# Redesigning a nanobody against a RelE/ParE family toxin

The target was a type II toxin-antitoxin system RelE/ParE family toxin from Paratractidigestivibacter sp.

Target sequence: MVRLLARAYEDLLGLDAHHGRTGGAEPFPSDVVIDKLRLLEEFPLAGPLHHDRYLADRGYRKLLADKWLAIYRVEGNDVLVARVFHQRADYLKGLKGAFGE

Starting nanobody (numbered sequentially, like the target): QVQLQESGGGLVQAGGSLTLSCAVSGLSISLLNTGWFRQAPGKEREFVAAIRGLSGSTYYTDSVKGRFTISRDNAKNTVFLQMNSLKPEDTAVYYCAAERRYSPYVSPDPDDYGYWGQGTQVTVSS

In silico complex, binder last:
Amino acid sequence: MVRLLARAYEDLLGLDAHHGRTGGAEPFPSDVVIDKLRLLEEFPLAGPLHHDRYLADRGYRKLLADKWLAIYRVEGNDVLVARVFHQRADYLKGLKGAFGE
Amino acid sequence: QVQLQESGGGLVQAGGSLTLSCAVSGLSISLLNTGWFRQAPGKEREFVAAIRGLSGSTYYTDSVKGRFTISRDNAKNTVFLQMNSLKPEDTAVYYCAAERRYSPYVSPDPDDYGYWGQGTQVTVSS
């Protein structure tokens, strides 16, 4: 099952905060990411292992959707989406602390 | 595989209440726009209510506004339809459905839904 962890859910909601102000017919950024995440139901290994060795050793993968990067891992039959960041965000220091548990 | 399983249908007197449940597997309901459709004998399948997966925004057809409430429990990955003040006209097979493709808005068109449950019968006697 593809699951959103609490922080990933909040990250996705945050992507739409500015888009919703325009009221346009264009897709919300979160919907673009969600459409790509649905791929993981059939292809859980579609995202390559994360480029950072420490995260890769812990099984974390990245999936690019437009300019957004979903960080996830496979645990048994579940795909756990942990975070969604802008692809250029400097997130590694904070993220390693969160995954250290 | 995304799968939907309805439950909670049955026979109820007019003015009564029922709660329908839709258990979803394969994807988090936060990744799906999920809704309820119904089909009375000899009629086309019609939109009842839907909930947008991420925002939780809800949408209703006019004939059920104020009587039906769609809700969800993300921890159980389940969508609910609370039906109050039921009328004989509400008698139908109720289907849970989810949009297969990306959609910026919840659709009332059954052709936009790619995942369907088997249906549950709701019968409202006068």
């Amino acid at each position: 099952m593809v699951r959103l962890l609490a922080r990933a859910y909040e990250d996705l909601l945050g992507l739409d905060a500015h888009h919703g102000r325009t009221g346009g017919a264009e897709p919300f950024p979160s919907d673009v990411v969600i459409d790509k995440l649905r791929l993981l139901e059939e292809f859980p290994l579609a995202g390559p292992l994360h480029h950072d060795r420490y995260l890769a050793d812990r099984g974390y993968r990245k999936l690019l959707a437009d300019k957004w990067l979903a960080i996830y891992r496979v645990e048994g039959n579940d795909v756990l989406v942990a975070r969604v960041f802008h692809q250029r965000a400097d997130y590694l220091k904070g993220l390693k602390g969160a995954f250290g548990e | 595989q995304v799968q939907l399983q309805e439950s909670g249908g049955g026979l109820v007197q007019a003015g009564g209440s029922l709660t329908l449940s839709c258990a979803v597997s394969g994807l988090s309901i936060s990744l799906l726009n999920t809704g309820w459709f119904r089909q009375a004998p000899g009629k086309e399948r019609e939109f009842v209510a839907a909930i947008r997966g991420l925002s939780g925004s809800t949408y209703y057809t006019d004939s059920v506004k104020g009587r039906f409430t769609i809700s969800r429990d993300n921890a159980k990955n389940t969508v609910f339809l609370q039906m109050n003040s039921l009328k004989p006209e509400d008698t139908a097979v109720y289907y849970c459905a989810a949009e297969r493709r990306y959609s910026p808005y919840v659709s009332p068109d059954p052709d936009d839904y790619g995942y369907w449950g088997q249906g549950t019968q709701v019968t409202v006697s006068s």

All structures and effects on binding described here were predicted by computer, not measured.

## Step 1: Leu31 to Glu

Changing the binder's Leu31 to Glu, in CDR1, was predicted to be deleterious, and the starting design was kept. The leucine had rested against the target's Val2, Leu4 and Ile34 and made a backbone hydrogen bond to Arg38. The variant had no reliable binding pose, probably because burying a charge among hydrophobic side chains is costly.

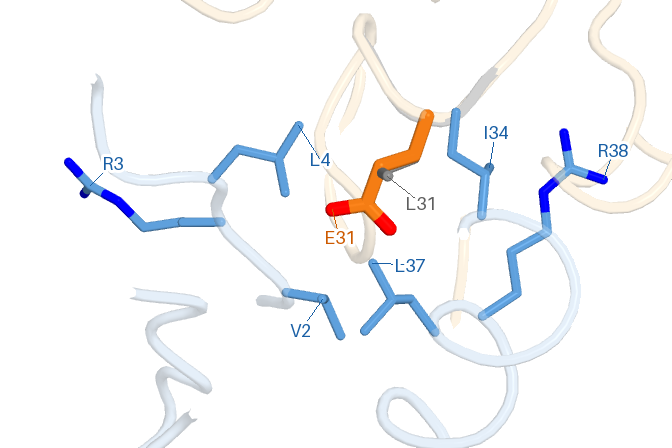
Leu31 (gray) to Glu (orange), overlaid on the earlier pose, with target residues including Val2, Leu4, Ile34 and Arg38 in blue. Here and below, any dashes link polar atoms that lie close in one sampled model; only those that persist from model to model count as bonds in the text.

## Step 2: Leu54 to Phe and Tyr102 to Thr

Together, Leu54 to Phe in CDR2 and Tyr102 to Thr in CDR3 gave a predicted loss. Leu54 had nestled among the target's Tyr9, Leu12, Leu13 and Ile34, with a backbone hydrogen bond to Tyr9. Tyr102 had covered the target's Pro27, Asp31 and Asp35, with a backbone hydrogen bond to Asp35. The variant could not be placed with confidence, and either substitution might have been responsible.

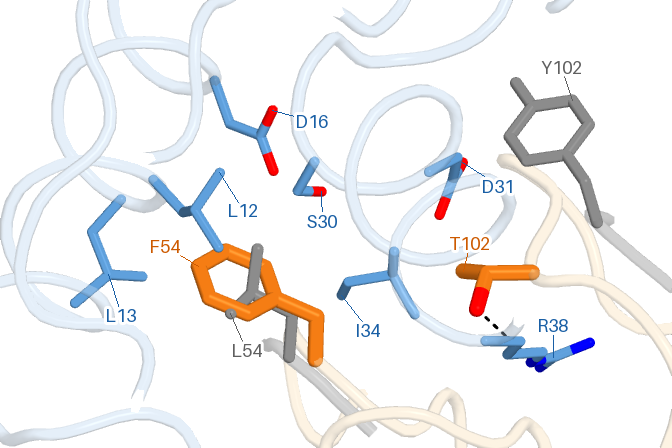
Leu54 to Phe and Tyr102 to Thr, with the target's Leu12, Leu13, Asp31 and Ile34.

## Step 3: Leu32 to Phe

Leu32 to Phe, in CDR1, was predicted to be harmful. The leucine had only grazed the target's Arg38, yet the variant had no dependable pose. So slight a contact did not explain the result.

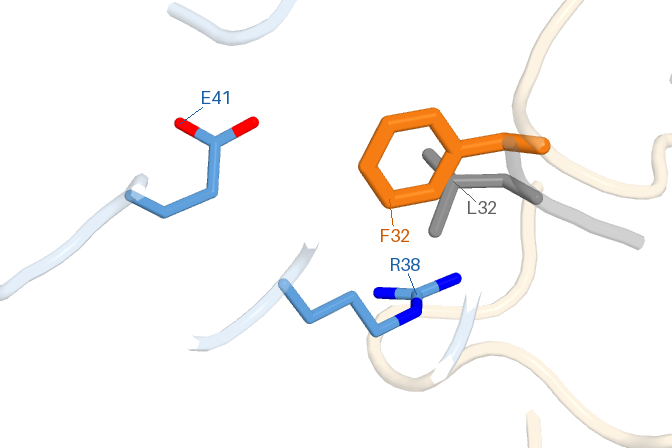
Leu32 to Phe beside the target's Arg38 and Glu41.

## Step 4: Leu32 to Arg and Ser103 to Ile

A predicted loss followed from pairing Leu32 to Arg with Ser103 to Ile in CDR3. The original residues had merely brushed the target's Arg38 and Asp31, respectively, and the new pose was uncertain. Arg32 might have repelled Arg38, but the uncharged Phe had also been unfavorable here, and Ile103 could have contributed.

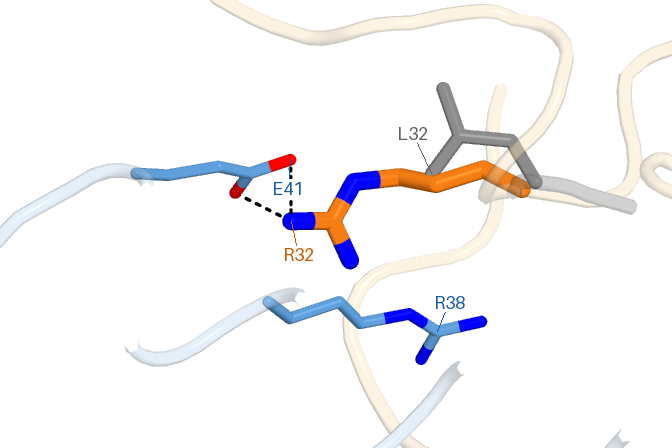
Leu32 to Arg beside the target's Arg38 and Glu41.

## Step 5: Leu54 to Ser and Ser55 to Ile

The CDR2 substitutions Leu54 to Ser and Ser55 to Ile were jointly predicted to be deleterious. No convincing pose emerged. Serine would lack the hydrophobic surface that Leu54 offered the target's Tyr9, Leu12, Leu13 and Ile34. Position 55, which had hardly reached Leu13, may have been poorly placed to compensate.

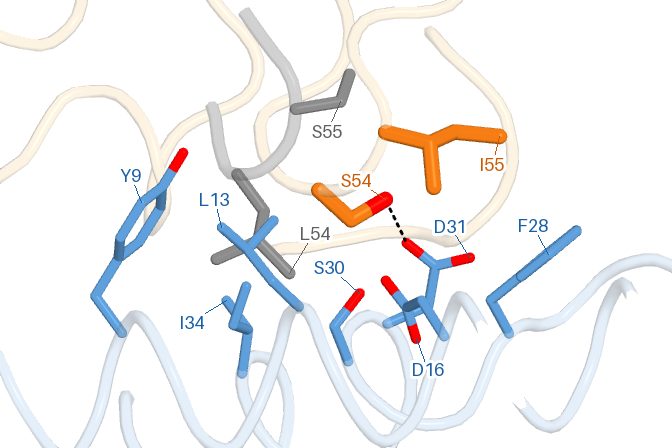
Leu54 to Ser and Ser55 to Ile near the target's Tyr9, Leu13 and Ile34.

## Step 6: Gly26 to Asp and Pro104 to Ala

Gly26 to Asp in CDR1, with Pro104 to Ala in CDR3, was predicted to be neutral and was not carried forward. Asp26 preserved the main-chain hydrogen bond with the target's Val2 and leaned on Glu41, bringing two negative charges close together. Where Pro104 had skimmed the target's Pro27, Phe28 and Asp31, alanine packed against Phe28 and made a backbone hydrogen bond to Asp31. The binder's Leu31 lost its bond to Arg38, so gains and costs may have cancelled.

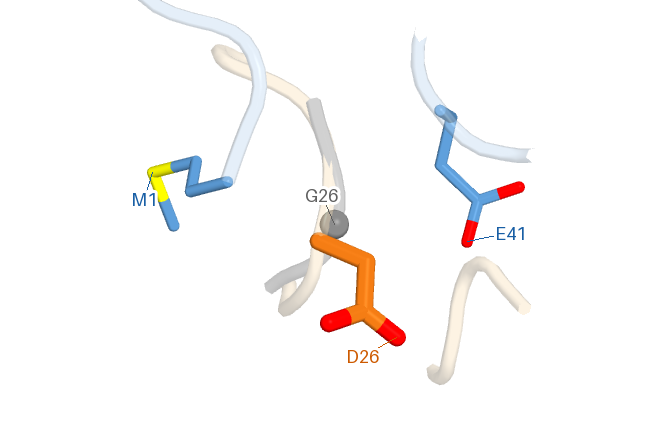
Gly26 to Asp near the target's Met1 and Glu41.

## Step 7: Ser30 to Ala

The binder's Ser30 to Ala, in CDR1, was predicted to be beneficial, and this variant became the best design so far. Both residues lay against the target's Tyr9, so no new contact at this position accounted for the gain. A methyl group may have suited the aromatic ring better than a hydroxyl, which is costly to strip of water.

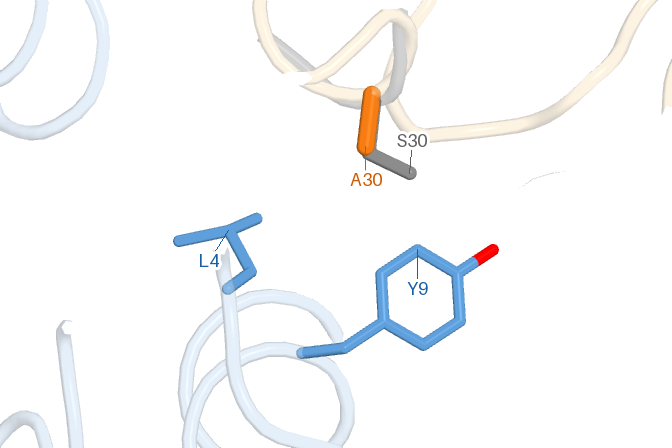
Ser30 to Ala beside the target's Leu4 and Tyr9.

## Step 8: Leu54 to Phe and Tyr105 to Phe

Combining Leu54 to Phe with Tyr105 to Phe in CDR3 produced a large predicted loss. The pose became unreliable. Tyr105 had made no consistent target contact, whereas Leu54 had fitted among the target's Tyr9, Leu12, Leu13 and Ile34. Step 2 had also included Phe54, suggesting that a rigid ring fitted this patch poorly, although it was never tested alone.

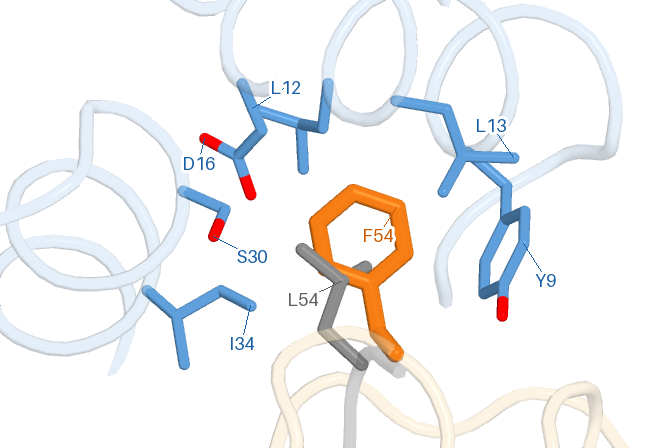
Leu54 to Phe among the target's Tyr9, Leu12, Leu13 and Ile34.

## Step 9: Ser28 to Trp and Tyr102 to Leu

Ser28 to Trp in CDR1 and Tyr102 to Leu were together predicted to be very harmful. In the best design so far, Ser28 had paired its backbone with that of the target's Val2. Tyr102 had hydrogen-bonded to the target's Asp31 and packed against it, Ile34 and Arg38. The variant found no trustworthy pose, perhaps because tryptophan crowded the backbone pairing or because leucine's side chain cannot form hydrogen bonds.

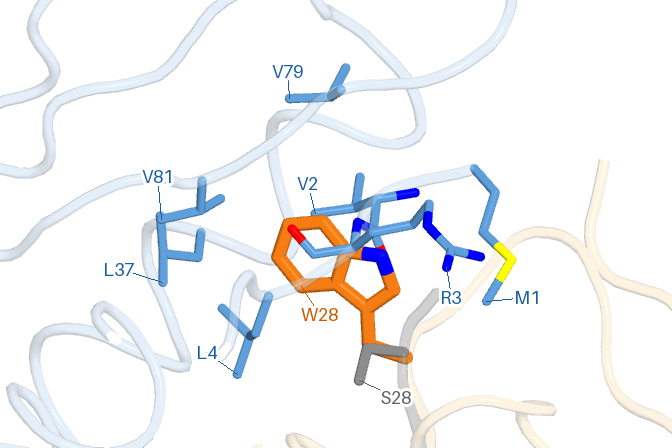
Ser28 to Trp, overlaid on the earlier pose, near the target's Met1, Val2, Arg3 and Leu4.

## Step 10: Glu99 to Asp and Tyr105 to Ser

With Glu99 to Asp and Tyr105 to Ser, both in CDR3, came a predicted gain, and both entered the best design so far. Glu99 had made a backbone hydrogen bond to the target's Arg38, while the shorter Asp99 formed a salt bridge with it. Neither residue at position 105 touched the target consistently. The charge pair may have helped, but so might an effect of Ser105 on the loop's shape.

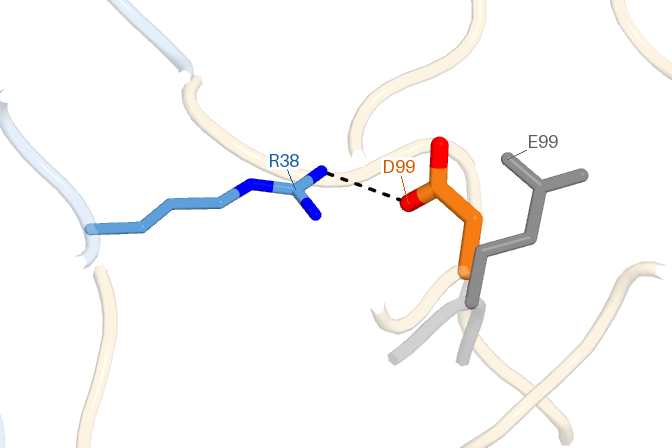
Glu99 to Asp beside the target's Arg38.

## Step 11: Tyr102 to Asn

Tyr102 to Asn was predicted to be harmless but no improvement, so the tyrosine stayed. Its packing against the target's Asp31, Ile34 and Arg38 gave way to a backbone hydrogen bond to Asp35. Meanwhile, the binder's Arg52 settled against the target's Phe28, and its Arg101 formed a salt bridge with Asp35. These additions plausibly offset the loss of the ring.

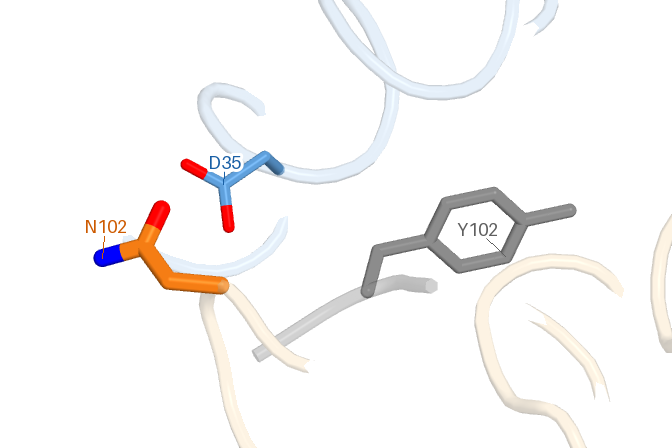
Tyr102 to Asn near the target's Asp35, with the earlier binder overlaid on the new pose.

## Step 12: Leu32 to Ser

Leu32 to Ser was predicted to be strongly deleterious. Once more, replacing a residue that scarcely met the target's Arg38 left the pose in doubt. Since both larger and smaller side chains had been unfavorable, the leucine may have been supporting the binder's own loops.

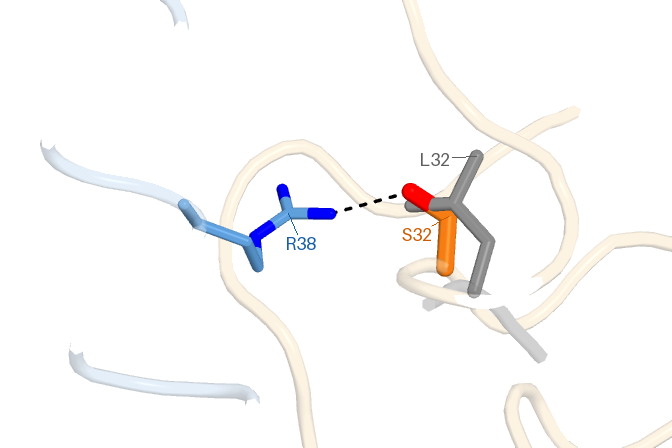
Leu32 to Ser beside the target's Arg38.

## Step 13: Gly53 to Glu

A large predicted loss came from Gly53 to Glu in CDR2. The glycine had no lasting target contact, while glutamate pressed against the target's Ile34 and brought its negative charge near Asp31. The binder's framework residue Arg72 also lost a hydrogen bond to the target's Tyr9, and Tyr102 lost its packing against Arg38. Repulsion and added bulk probably unsettled the surrounding interface.

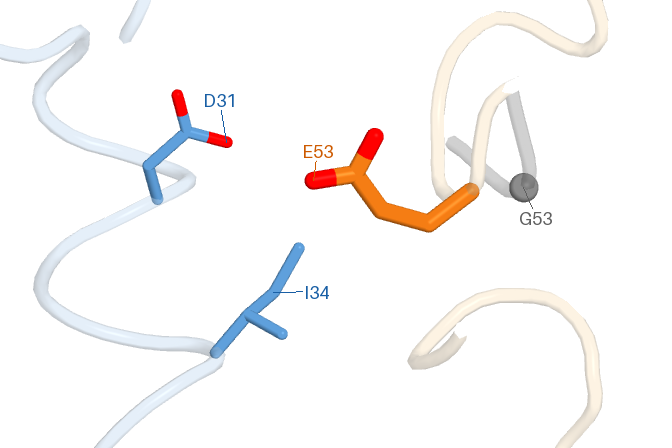
Gly53 to Glu near the target's Asp31 and Ile34.

## Step 14: Leu27 to Met and Ser28 to Arg

Leu27 to Met with Ser28 to Arg, both in CDR1, was predicted to be harmful. The binder adopted a different pose. Position 27 left the target's Val2, Arg38 and Glu41 for Tyr9 and Leu13. Position 28 exchanged its main-chain bond with Val2 for packing against the target's Phe28 and a salt bridge with Asp31. The new contacts apparently did not make up for the original arrangement.

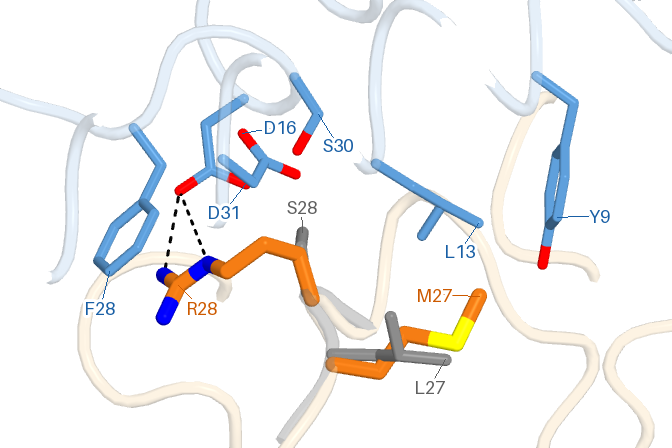
Leu27 to Met and Ser28 to Arg near the target's Tyr9, Leu13, Phe28 and Asp31, with the earlier binder overlaid on the new pose.

## Step 15: Leu32 to Ala

Leu32 to Ala brought a large predicted loss. No well-defined pose remained, which the faint contact with the target's Arg38 again could not explain. Alanine is nonpolar, so serine's polarity was unlikely to be the whole problem in step 12. Leucine's particular size and shape seemed to matter.

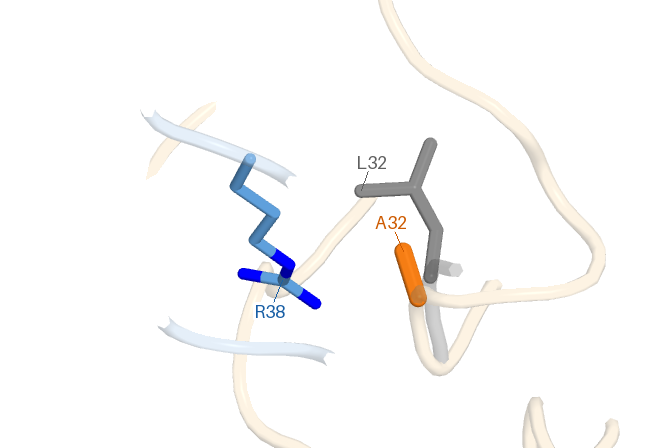
Leu32 to Ala, overlaid on the earlier pose, beside the target's Arg38.

## Step 16: Leu27 to Phe and Leu54 to His

The pair Leu27 to Phe and Leu54 to His was predicted to be highly deleterious. Leu27 had lain against the target's Val2, Arg38 and Glu41, and Leu54 against Tyr9, Leu12, Leu13 and Ile34. With flat rings replacing both branched side chains, the binder could not be reliably positioned. Poor fit at either site, or histidine's polarity, could have been the cause.

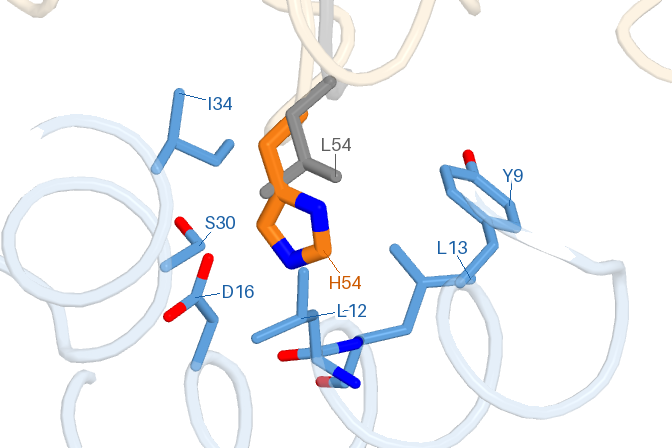
Leu54 to His among the target's Tyr9, Leu12, Leu13 and Ile34.

## Step 17: Asp99 to Glu and Tyr102 to Asn

Asp99 to Glu together with Tyr102 to Asn was predicted to be strongly beneficial, and the variant became the best design so far. Position 99 traded its salt bridge with the target's Arg38 for a backbone hydrogen bond. Where tyrosine had only packed, the amide-bearing Asn102 hydrogen-bonded to the target's Asp31 and Arg38 while still resting against Asp31. The binder's Arg101 gained a salt bridge with Asp35, and Arg52 and Pro104 packed against the target's Phe28, although Leu54 lost contact with Ile34.

Asn102 had been neutral alongside Asp99 in step 11, so its benefit appeared to depend on Glu99. Perhaps releasing the salt bridge freed Arg38 to meet the asparagine.

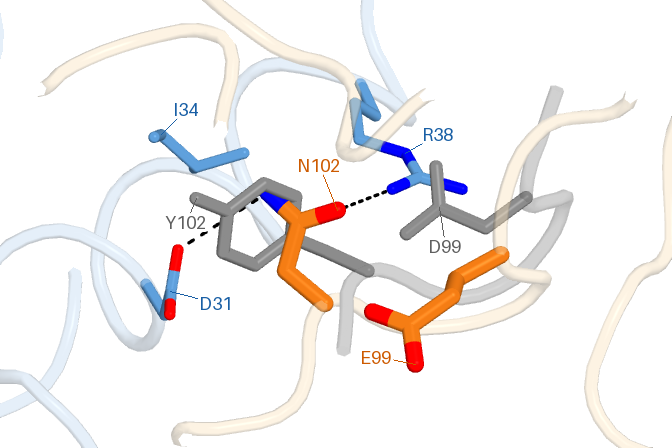
Tyr102 to Asn and Asp99 to Glu, with the target's Asp31, Ile34 and Arg38.

## Step 18: Asn102 to Pro

Asn102 to Pro was predicted to be harmful, so the asparagine was retained. Proline packed against the target's Asp31, Ile34 and Asp35, and the binder's Leu54 regained Ile34, but the hydrogen bonds to Asp31 and Arg38 disappeared. On this charged surface, the extra packing seemed worth less than those bonds.

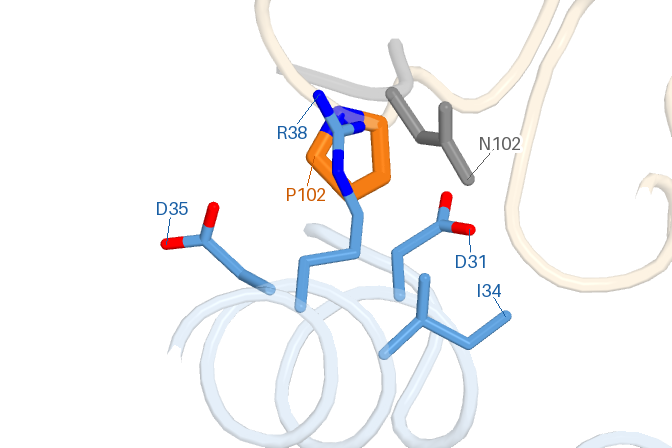
Asn102 to Pro near the target's Asp31, Ile34, Asp35 and Arg38.

## The final design and what the target wants

The best design overall came from step 17. It carried Ser30 to Ala, Tyr102 to Asn and Tyr105 to Ser, with the original Glu99 restored. Its interface was modelled with confidence and showed a large predicted gain over the start.

Final sequence: QVQLQESGGGLVQAGGSLTLSCAVSGLSIALLNTGWFRQAPGKEREFVAAIRGLSGSTYYTDSVKGRFTISRDNAKNTVFLQMNSLKPEDTAVYYCAAERRNSPSVSPDPDDYGYWGQGTQVTVSS

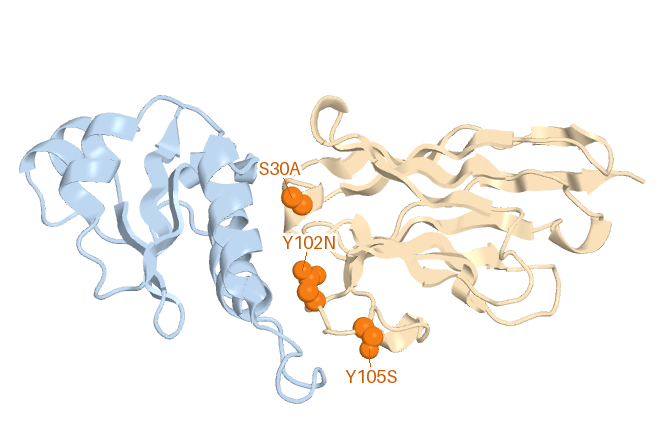
The final complex, with the target pale blue, the binder pale orange and the side chains that differ from the start as orange spheres.

In CDR1 and CDR2, the predictions favored backbone pairing and nonpolar side chains of modest size. The binder's Gly26 and Ser28 bonded to the main chain of the target's Val2, with Leu27 packed alongside. Leu31 covered the target's Val2, Leu4 and Ile34, Ala30 met Tyr9, and Leu54 lay against Tyr9, Leu12 and Leu13. Every variant that replaced Leu27 or Leu54 was predicted to be worse, though each carried a second substitution.

Along the target's charged helix, the predictions favored well-placed polar partners. The binder's Arg52 and Arg101 formed salt bridges with Asp31 and Asp35, respectively. Glu99 and Arg100 made backbone hydrogen bonds to Arg38, and Asn102, in the presence of Glu99, linked Asp31 and Arg38.

The predictions argued against an acidic side chain at binder position 31 or 53, and against trading the hydrogen bonds of Asn102 for proline's packing. They also favored keeping Leu32, since every variant that replaced it lost a reliable pose even though it hardly touched the target.